Minibinder design against a Deinococcus pimensis WapI family immunity protein

Sequence of the target, the WapI family immunity protein: MQLQDGRVSFSLDITNYQFPQIDNDAWEADWLNIRVRLQYAEHTWTHDDPSLTTFEVQAWTDWLEDVAQHLDTFAAWRRSRLTTMIAFTEPNLCFEVLDHHPTGAPATLRVYLGLESRPPFFALLNHVGPDSNPDDVWIEFPLDGRTLRRTIDRLREQLERYPVRVGLPHIPPTT

Sequence of the starting binder: LEEFIEDFRPKAAYQSGFILYLIERFRESGGENPELRPYIVRKIRRLIYFVKRFLRRLRRILRR

In silico complex, binder last:
């Protein structure tokens, strides 16, 4: 996916499975090497990290479809939910959709960057307040129907290249 | 509230299961893979951070 707002950009690409040769082990088959590229004014950074699984990218795509379906009434829909944040098993990346953007877009996509996924220039970015993870930083992008469709289509294209191989392991019942 | 917990539970189970899997692989190798230890430590730190974030969110929900 690629997001741009002036001199600020965020891109996320799947570069490979983390363990390409292991296609049938529920613990190793679905981890992805994720390439994040950040631009903030004259600062740029590329970071490769195994921070998402195939089934998490699928869930994120499905979540973006749900946002797209409610974009016309987003403020009301957002208020009716506990959250419009999507979180993953690894906390390095997180996304939230907010109900307005200064440019007049119907929504805003906030990208949270934590732990190893914080750029070296994180001091220049927005910081999460004291009631959450104070080490996390964020950047925001305008989000409209066109941007949502482009993002969804891009993620689906990458999932076709790197499909789910095993999926979530079966968790044995406890007695 | 139930949706919040049911979103958390499978993610926590998967991450903790993966860490236990990696620990077993490290023990089986007798430490032959020197990069496996720091990788496991990173995953543990990520899980701790994930749980802390979940508990903060849960605390706010319970305050209403």
């Amino acid at each position: 996916m690629q997001l741009q707002d002036g001199r600020v950009s965020f891109s996320l690409d799947i570069t490979n499975y983390q363990f390409p040769q292991i296609d049938n082990d529920a613990w190793e088959a679905d981890w992805l090497n994720i390439r994040v590229r950040l631009q903030y004014a004259e600062h740029t950074w590329t970071h490769d990290d195994p921070s998402l699984t195939t089934f998490e990218v699928q869930a994120w795509t499905d979540w973006l479809e749900d946002v797209a379906q409610h974009l016309d009434t987003f403020a009301a829909w957002r208020r009716s939910r506990l959250t419009t944040m999507i979180a993953f098993t690894e906390p390095n990346l997180c996304f939230e959709v907010l109900d307005h953007h200064p440019t007049g877009a119907p929504a805003t996509l906030r990208v949270y960057l934590g732990l190893e996924s914080r750029p070296p220039f994180f001091a220049l970015l927005n910081h999460v307040g004291p009631d959450s993870n104070p080490d996390d930083v964020w950047i925001e992008f305008p989000l409209d129907g066109r941007t949502l469709r482009r993002t969804i289509d891009r993620l689906r294209e990458q999932l076709e290249r790197y499909p789910v191989r095993v999926g979530l392991p079966h968790i044995p019942p406890t007695t | 509230l139930e949706e919040f917990i049911e979103d958390f539970r499978p993610k926590a189970a998967y991450q903790s299961g993966f860490i236990l899997y990696l620990i077993e692989r490290f023990r089986e190798s007798g430490g032959e893979n020197p990069e496996l230890r720091p990788y496991i430590v990173r995953k543990i730190r990520r899980l701790i951070y994930f749980v802390k974030r979940f508990l903060r969110r849960l605390r706010r929900i319970l305050r209403r």

All structures and binding outcomes here came from a predictive model, and none was measured.

Round 1 introduced Ala13Asp+Gln15Ala into the binder's first helix. Ala13 had rested against target Ile171, and Gln15 had hydrogen-bonded to target Glu90. The pair was predicted to be beneficial and became the incumbent, the best design so far. Asp13 kept the Ile171 contact, while Ala15 only grazed target Thr89. The Gln15 hydrogen bond was apparently dispensable, but the contacts did not explain the gain.

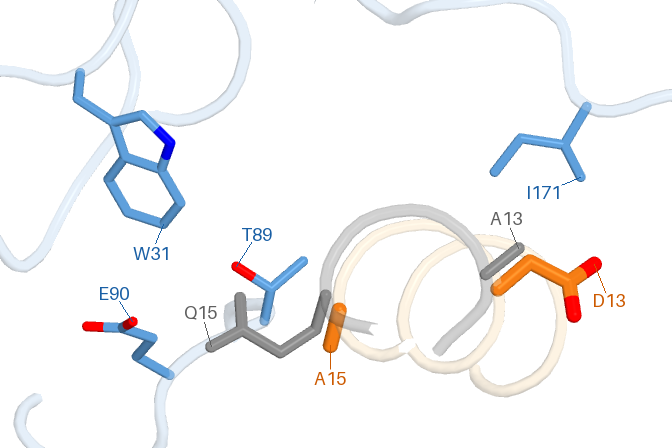
Gln15Ala and Ala13Asp near target Trp31, Thr89, Glu90 and Ile171, with old side chains in gray, new ones in orange and target residues in blue. Throughout, dashed lines are the polar contacts of just the one model drawn; some don't hold up in repeat predictions, and the text doesn't count them.

Round 2 tried Asp13Phe, replacing the aspartate that lay against target Ile171. The mutation was predicted to be neutral and was not kept. Phe13 touched the same residue, which suggested that the position cared little about size or charge.

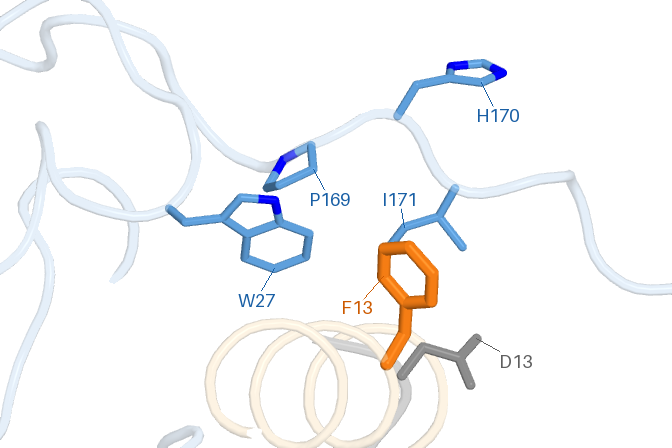
Asp13Phe beside target Trp27, Pro169, His170 and Ile171.

Round 3 made Lys43Glu+Arg56Gln in the second helix. Lys43 had formed a salt bridge with target Glu90, and Arg56 had lain along target Ser132 to Pro134, hydrogen-bonding to the Ser132 backbone. By the model, this variant was far less likely to bind, and it was dropped. It could not be placed reliably on the target. Putting an acid beside Glu90 was a plausible cause, though this round could not separate the two mutations.

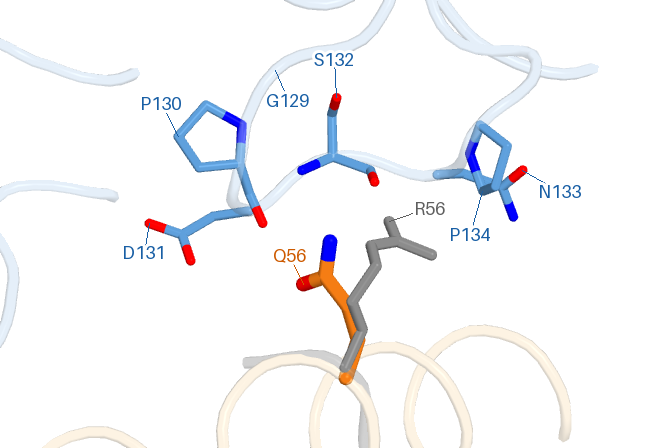
Arg56Gln, laid onto the earlier design's pose, beside target residues Gly129 to Pro134.

Round 4 combined Phe4Tyr+Lys11Ser. Phe4 had only brushed target Leu82, whereas Lys11 had packed against target Ala87 and Thr89 and hydrogen-bonded to the Ala87 backbone. The pair was computed to be unfavorable and was discarded. The binding arrangement was uncertain, so no new contacts could be read. Serine may have been too short to replace lysine, but Tyr4 could also have contributed.

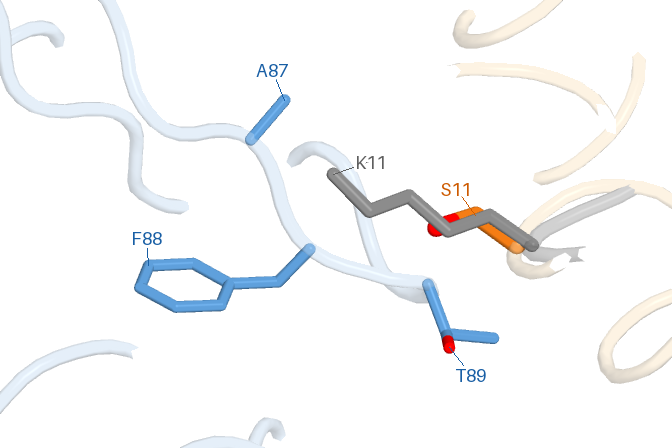
Lys11Ser beside target Ala87, Phe88 and Thr89.

Round 5 tested Arg57Gln. The arginine had hydrogen-bonded to target Thr83 and leaned on target Met85. This mutation was expected to enhance affinity and was carried forward. Gln57 made only faint contact with either residue, but binder Phe50 now reached target Phe88 and Thr89, and binder Arg53 reached target Cys94. A shorter, uncharged side chain may have let the helix settle better.

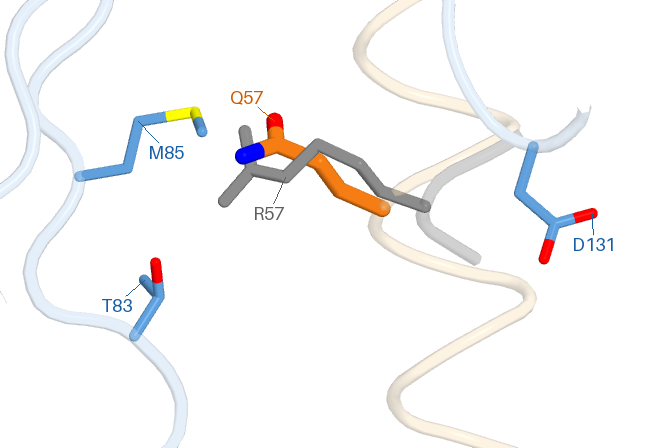
Arg57Gln with target Thr83, Met85 and Asp131.

In round 6 the mutations were Phe18Met+Gln57Lys. Phe18 had packed against target Trp27 and Trp31, and Gln57 had skimmed target Thr83 and Met85. The model rated the variant less likely to bind, and the incumbent stayed. Met18 retained Trp27 but lost Trp31, and Lys57 lay against Met85. Either the missing ring at 18 or the restored positive charge at 57 could have been responsible.

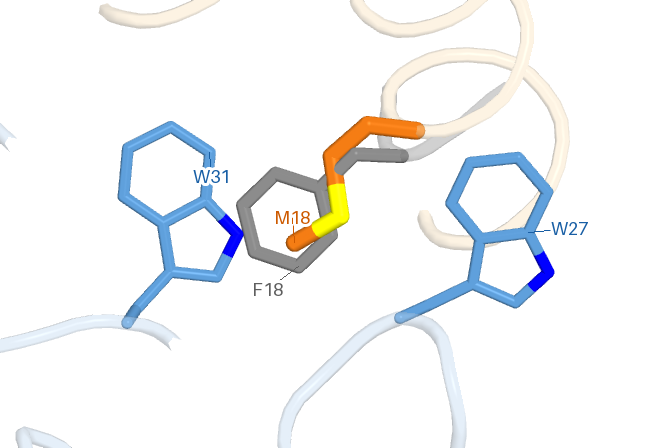
Phe18Met beside target Trp27 and Trp31.

Round 7 made Arg46Tyr. Arg46 had formed salt bridges with target Asp49, Glu90 and Glu116, hydrogen-bonded to target Asn92, and packed against target Pro91 and Leu115. The mutation was predicted to be strongly deleterious and was rejected. No dependable model of the complex emerged. A neutral aromatic ring probably could not satisfy the cluster of acids that had surrounded the arginine's charged tip.

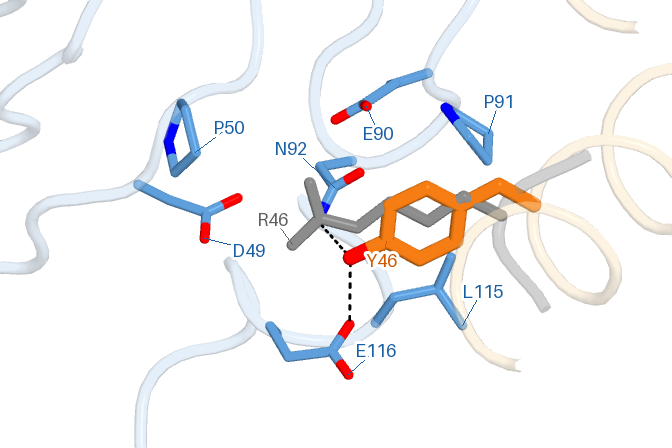
Arg46Tyr among target Asp49, Pro50, Glu90, Pro91, Asn92, Leu115 and Glu116.

Round 8 tried Lys43Glu alone. Lys43 had paired with target Glu90 and hydrogen-bonded to the backbone of target Pro50. Affinity was expected to fall sharply, so the lysine stayed. The model again found no convincing placement, probably because attraction to Glu90 had become repulsion. This mutation was thus enough to account for round 3, leaving the effect of Arg56Gln unknown.

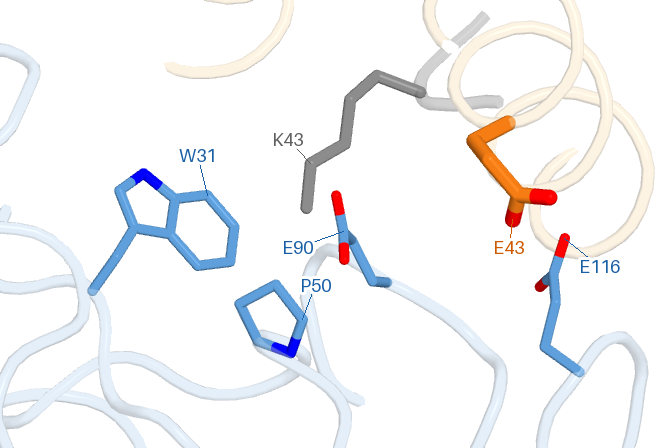
Lys43Glu, laid onto the earlier design's pose, near target Trp31, Pro50, Glu90 and Glu116.

Round 9 paired Lys11Ser+Tyr21Phe. Lys11 had touched target Thr89 and the Ala87 backbone, while Tyr21 had hydrogen-bonded to target Asp25 and Glu28 and packed against target Trp27. The combination was computed to be unfavorable and was set aside. Ser11 scarcely reached the target, and Phe21 still packed but had no hydroxyl for hydrogen bonding. Both variants containing Lys11Ser had now fared worse, which cast suspicion on it without isolating it.

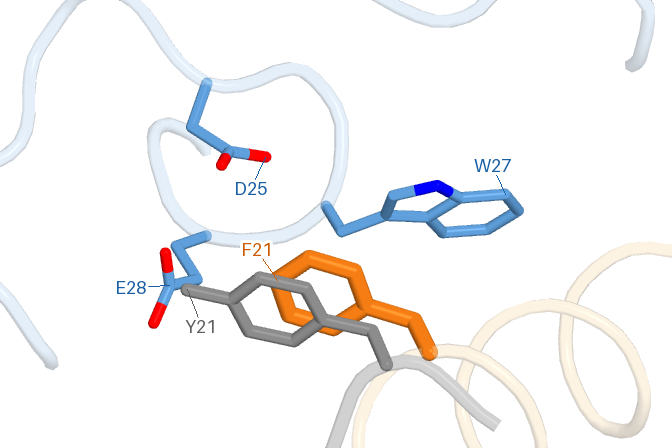
Tyr21Phe beside target Asp25, Trp27 and Glu28.

Round 10 introduced Phe18His at the ring that lay against target Trp27 and Trp31. The variant was more likely to bind, by the model, and became the incumbent. His18 kept both tryptophan contacts and added hydrogen bonds to the Trp27 backbone and target Glu28. Binder Tyr39 also bonded to Glu28, while binder Tyr21 ceased to. Histidine probably suited this partly polar site because it offered both a flat ring and hydrogen-bonding nitrogens.

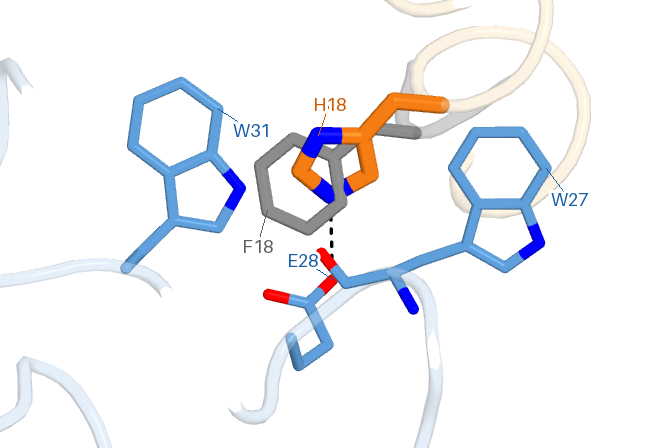
Phe18His with target Trp27, Glu28 and Trp31.

Round 11 made Gly17Ala+Tyr39Arg. Gly17 had hardly touched target Trp27, and Tyr39 had packed against target Phe19 and hydrogen-bonded to target Glu28. The pair was predicted to be beneficial, and both were retained. Ala17 packed against Trp27 and target Ile171, while Arg39 kept Phe19 and formed a salt bridge with Glu28, which binder His18 no longer contacted. The added methyl, alanine's preference for helices and the new charge pair could each have helped.

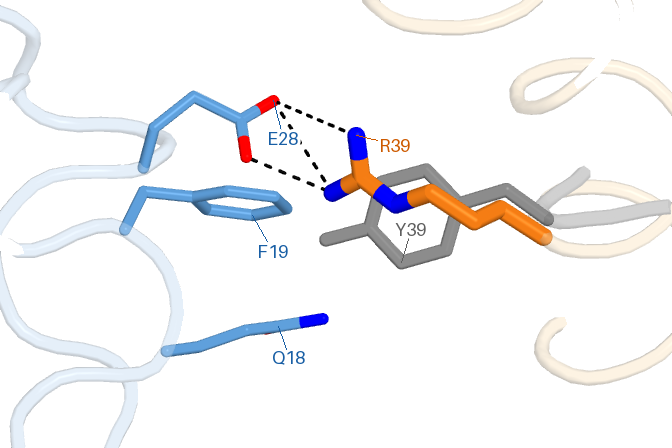
Tyr39Arg near target Gln18, Phe19 and Glu28.

Round 12 tested Ile61Lys, where the isoleucine had packed against target Leu82. The mutation was expected to reduce affinity and was not adopted. Lys61 still touched Leu82 and hydrogen-bonded to its backbone, while binder Phe4 lost contact with target Thr83. The new bond seemingly did not make up for losing a branched hydrophobic side chain beside the leucine.

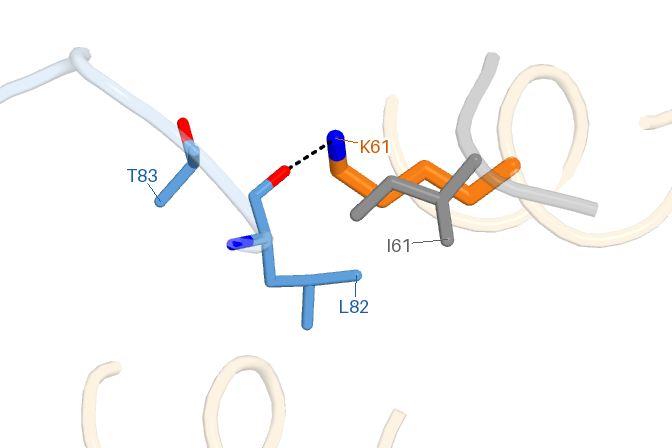
Ile61Lys beside target Leu82 and Thr83.

Round 13 tried Phe50Leu, replacing a ring that had rested on target Pro91. The computed effect was neutral, leaving the incumbent in place. Leu50 also packed against Pro91, so an aromatic ring appeared unnecessary there.

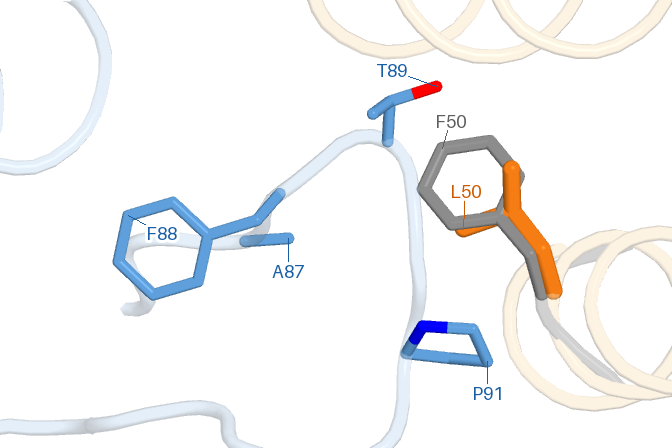
Phe50Leu near target Ala87, Phe88, Thr89 and Pro91.

Round 14 combined Phe50Tyr+Arg56Lys. Phe50 had sat on target Pro91, and Arg56 had by then formed a salt bridge with target Asp136 and a hydrogen bond to the backbone of target Asp135. The pair was predicted to be deleterious and was dropped. Tyr50 kept Pro91, while Lys56 exchanged the arginine's bonds for a salt bridge with Asp135. A hydroxyl at a nonpolar contact or lysine's more limited hydrogen bonding might have been the cost.

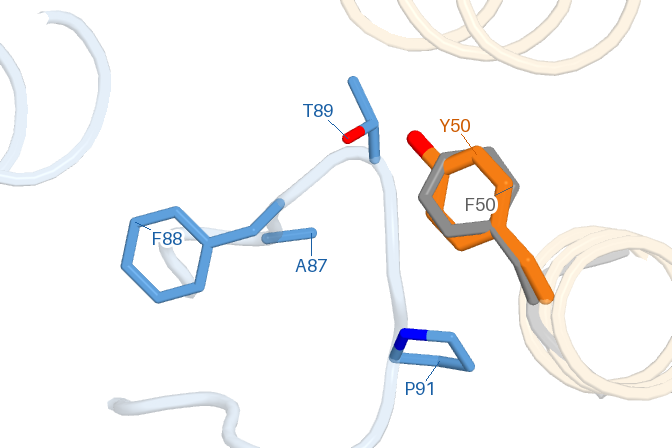
Phe50Tyr near target Ala87, Phe88, Thr89 and Pro91.

Round 15 introduced Pro10Arg+Tyr49Gln+Phe50Leu+Arg53Leu. Pro10 had made no lasting target contact. Tyr49 had packed against target Pro91 and Leu115 and bonded to the Asp135 backbone, Phe50 had touched Pro91, and Arg53 had bonded to the Pro91 backbone and paired with target Asp136. The set was computed to be favorable and became the incumbent. Gln49 kept Leu115 and hydrogen-bonded to target Asn133, Leu50 kept Pro91, and Leu53 lightly touched target Met85, Ala87, Pro91 and Cys94. Arg10 had no steady partner, though removing a proline may have stabilized the helix. No single mutation could be credited, and Phe50Leu alone had been neutral.

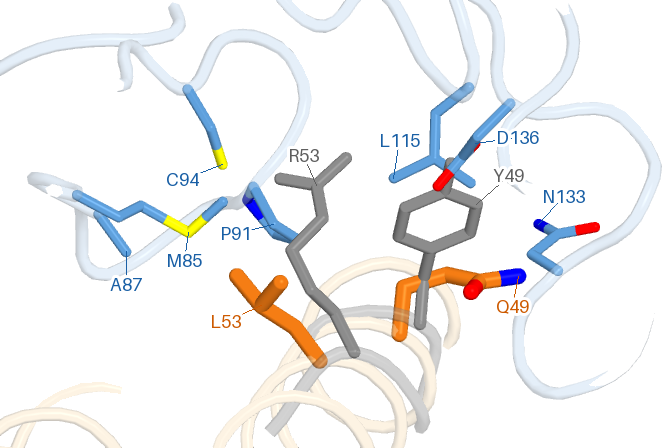
Tyr49Gln and Arg53Leu among target Met85, Ala87, Pro91, Cys94, Leu115, Asn133 and Asp136.

Round 16 made Gln49Asp+Leu50Ile. Gln49 had contacted target Leu115 and Asn133, and Leu50 had packed against target Pro91. The variant was expected to have greatly reduced affinity and was rejected. Asp49 touched Pro91 and Leu115 but lost the Asn133 hydrogen bond, and Ile50 shifted to target Thr89. Binder Arg46 also lost its bonds to target Asp49 and Pro50. A new acid near an acidic surface, or isoleucine's different branching, may have disturbed that network.

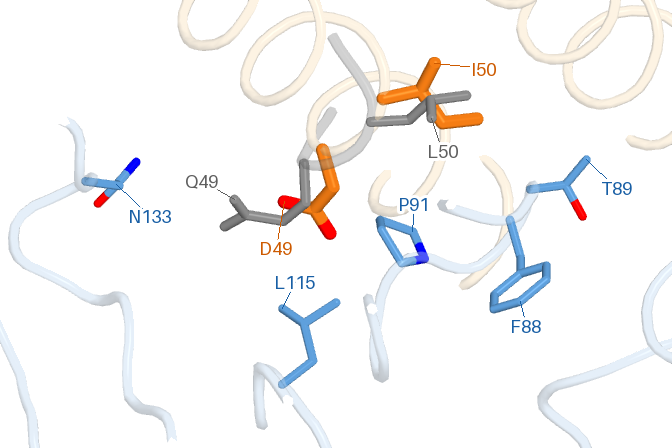
Gln49Asp and Leu50Ile near target Phe88, Thr89, Pro91, Leu115 and Asn133.

Round 17 tested Arg25Leu, at an arginine that had formed a salt bridge with target Glu28. The model predicted essentially no change, and the incumbent was kept. Leu25 made no persistent target contact, but binder His18 regained its hydrogen bond to Glu28. Having other partners for Glu28 probably made this salt bridge expendable.

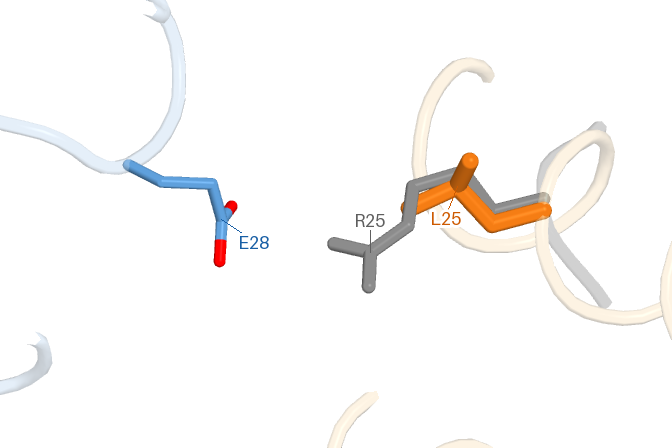
Arg25Leu beside target Glu28.

The best design overall was the round 15 incumbent, carrying the mutations of rounds 1, 5, 10, 11 and 15. It was predicted to be far more likely to bind than the starting design, and its interface was modelled with confidence.

Sequence of the final binder: LEEFIEDFRRKADYASAHILYLIERFRESGGENPELRPRIVRKIRRLIQLVKLFLRQLRRILRR

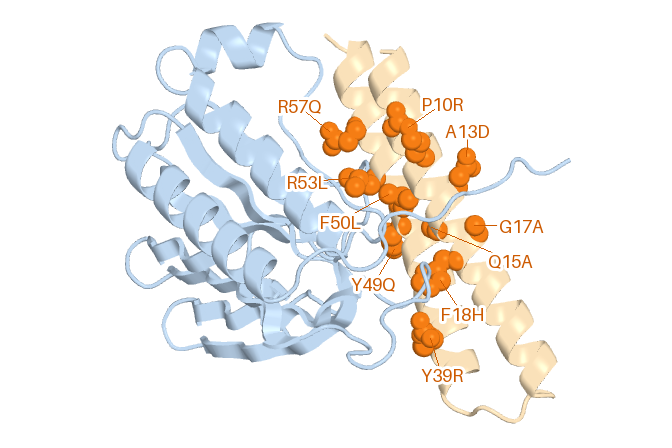
The final complex, with the target in pale blue, the binder in pale orange and side chains that differ from the start as orange spheres.

Above all, the predictions favored positive side chains at binder positions 43 and 46, with lysine facing target Glu90 and arginine reaching target Asp49, Glu90 and Glu116. Around target Trp27 and Trp31 they favored histidine at 18, a ring able to hydrogen-bond. Binder Tyr14 packed extensively against the same patch but was never varied. Alanine at 17 and arginine at 39, toward target Glu28, were favored as a pair. Elsewhere the model preferred hydrophobic isoleucine at 61 against target Leu82 and uncharged glutamine at 57, and accepted leucine or phenylalanine at 50 against target Pro91. Glutamine at 49 and leucine at 53 were supported only as part of a group, while positions 13 and 25 were tolerant.

The clearest things to avoid, by the model, were an acid at 43, tyrosine at 46, and aspartate at 49 combined with isoleucine at 50. Lysine at 61 carried a smaller predicted penalty. Shortening Lys11 and removing the Tyr21 hydroxyl also looked risky, although neither was tested alone.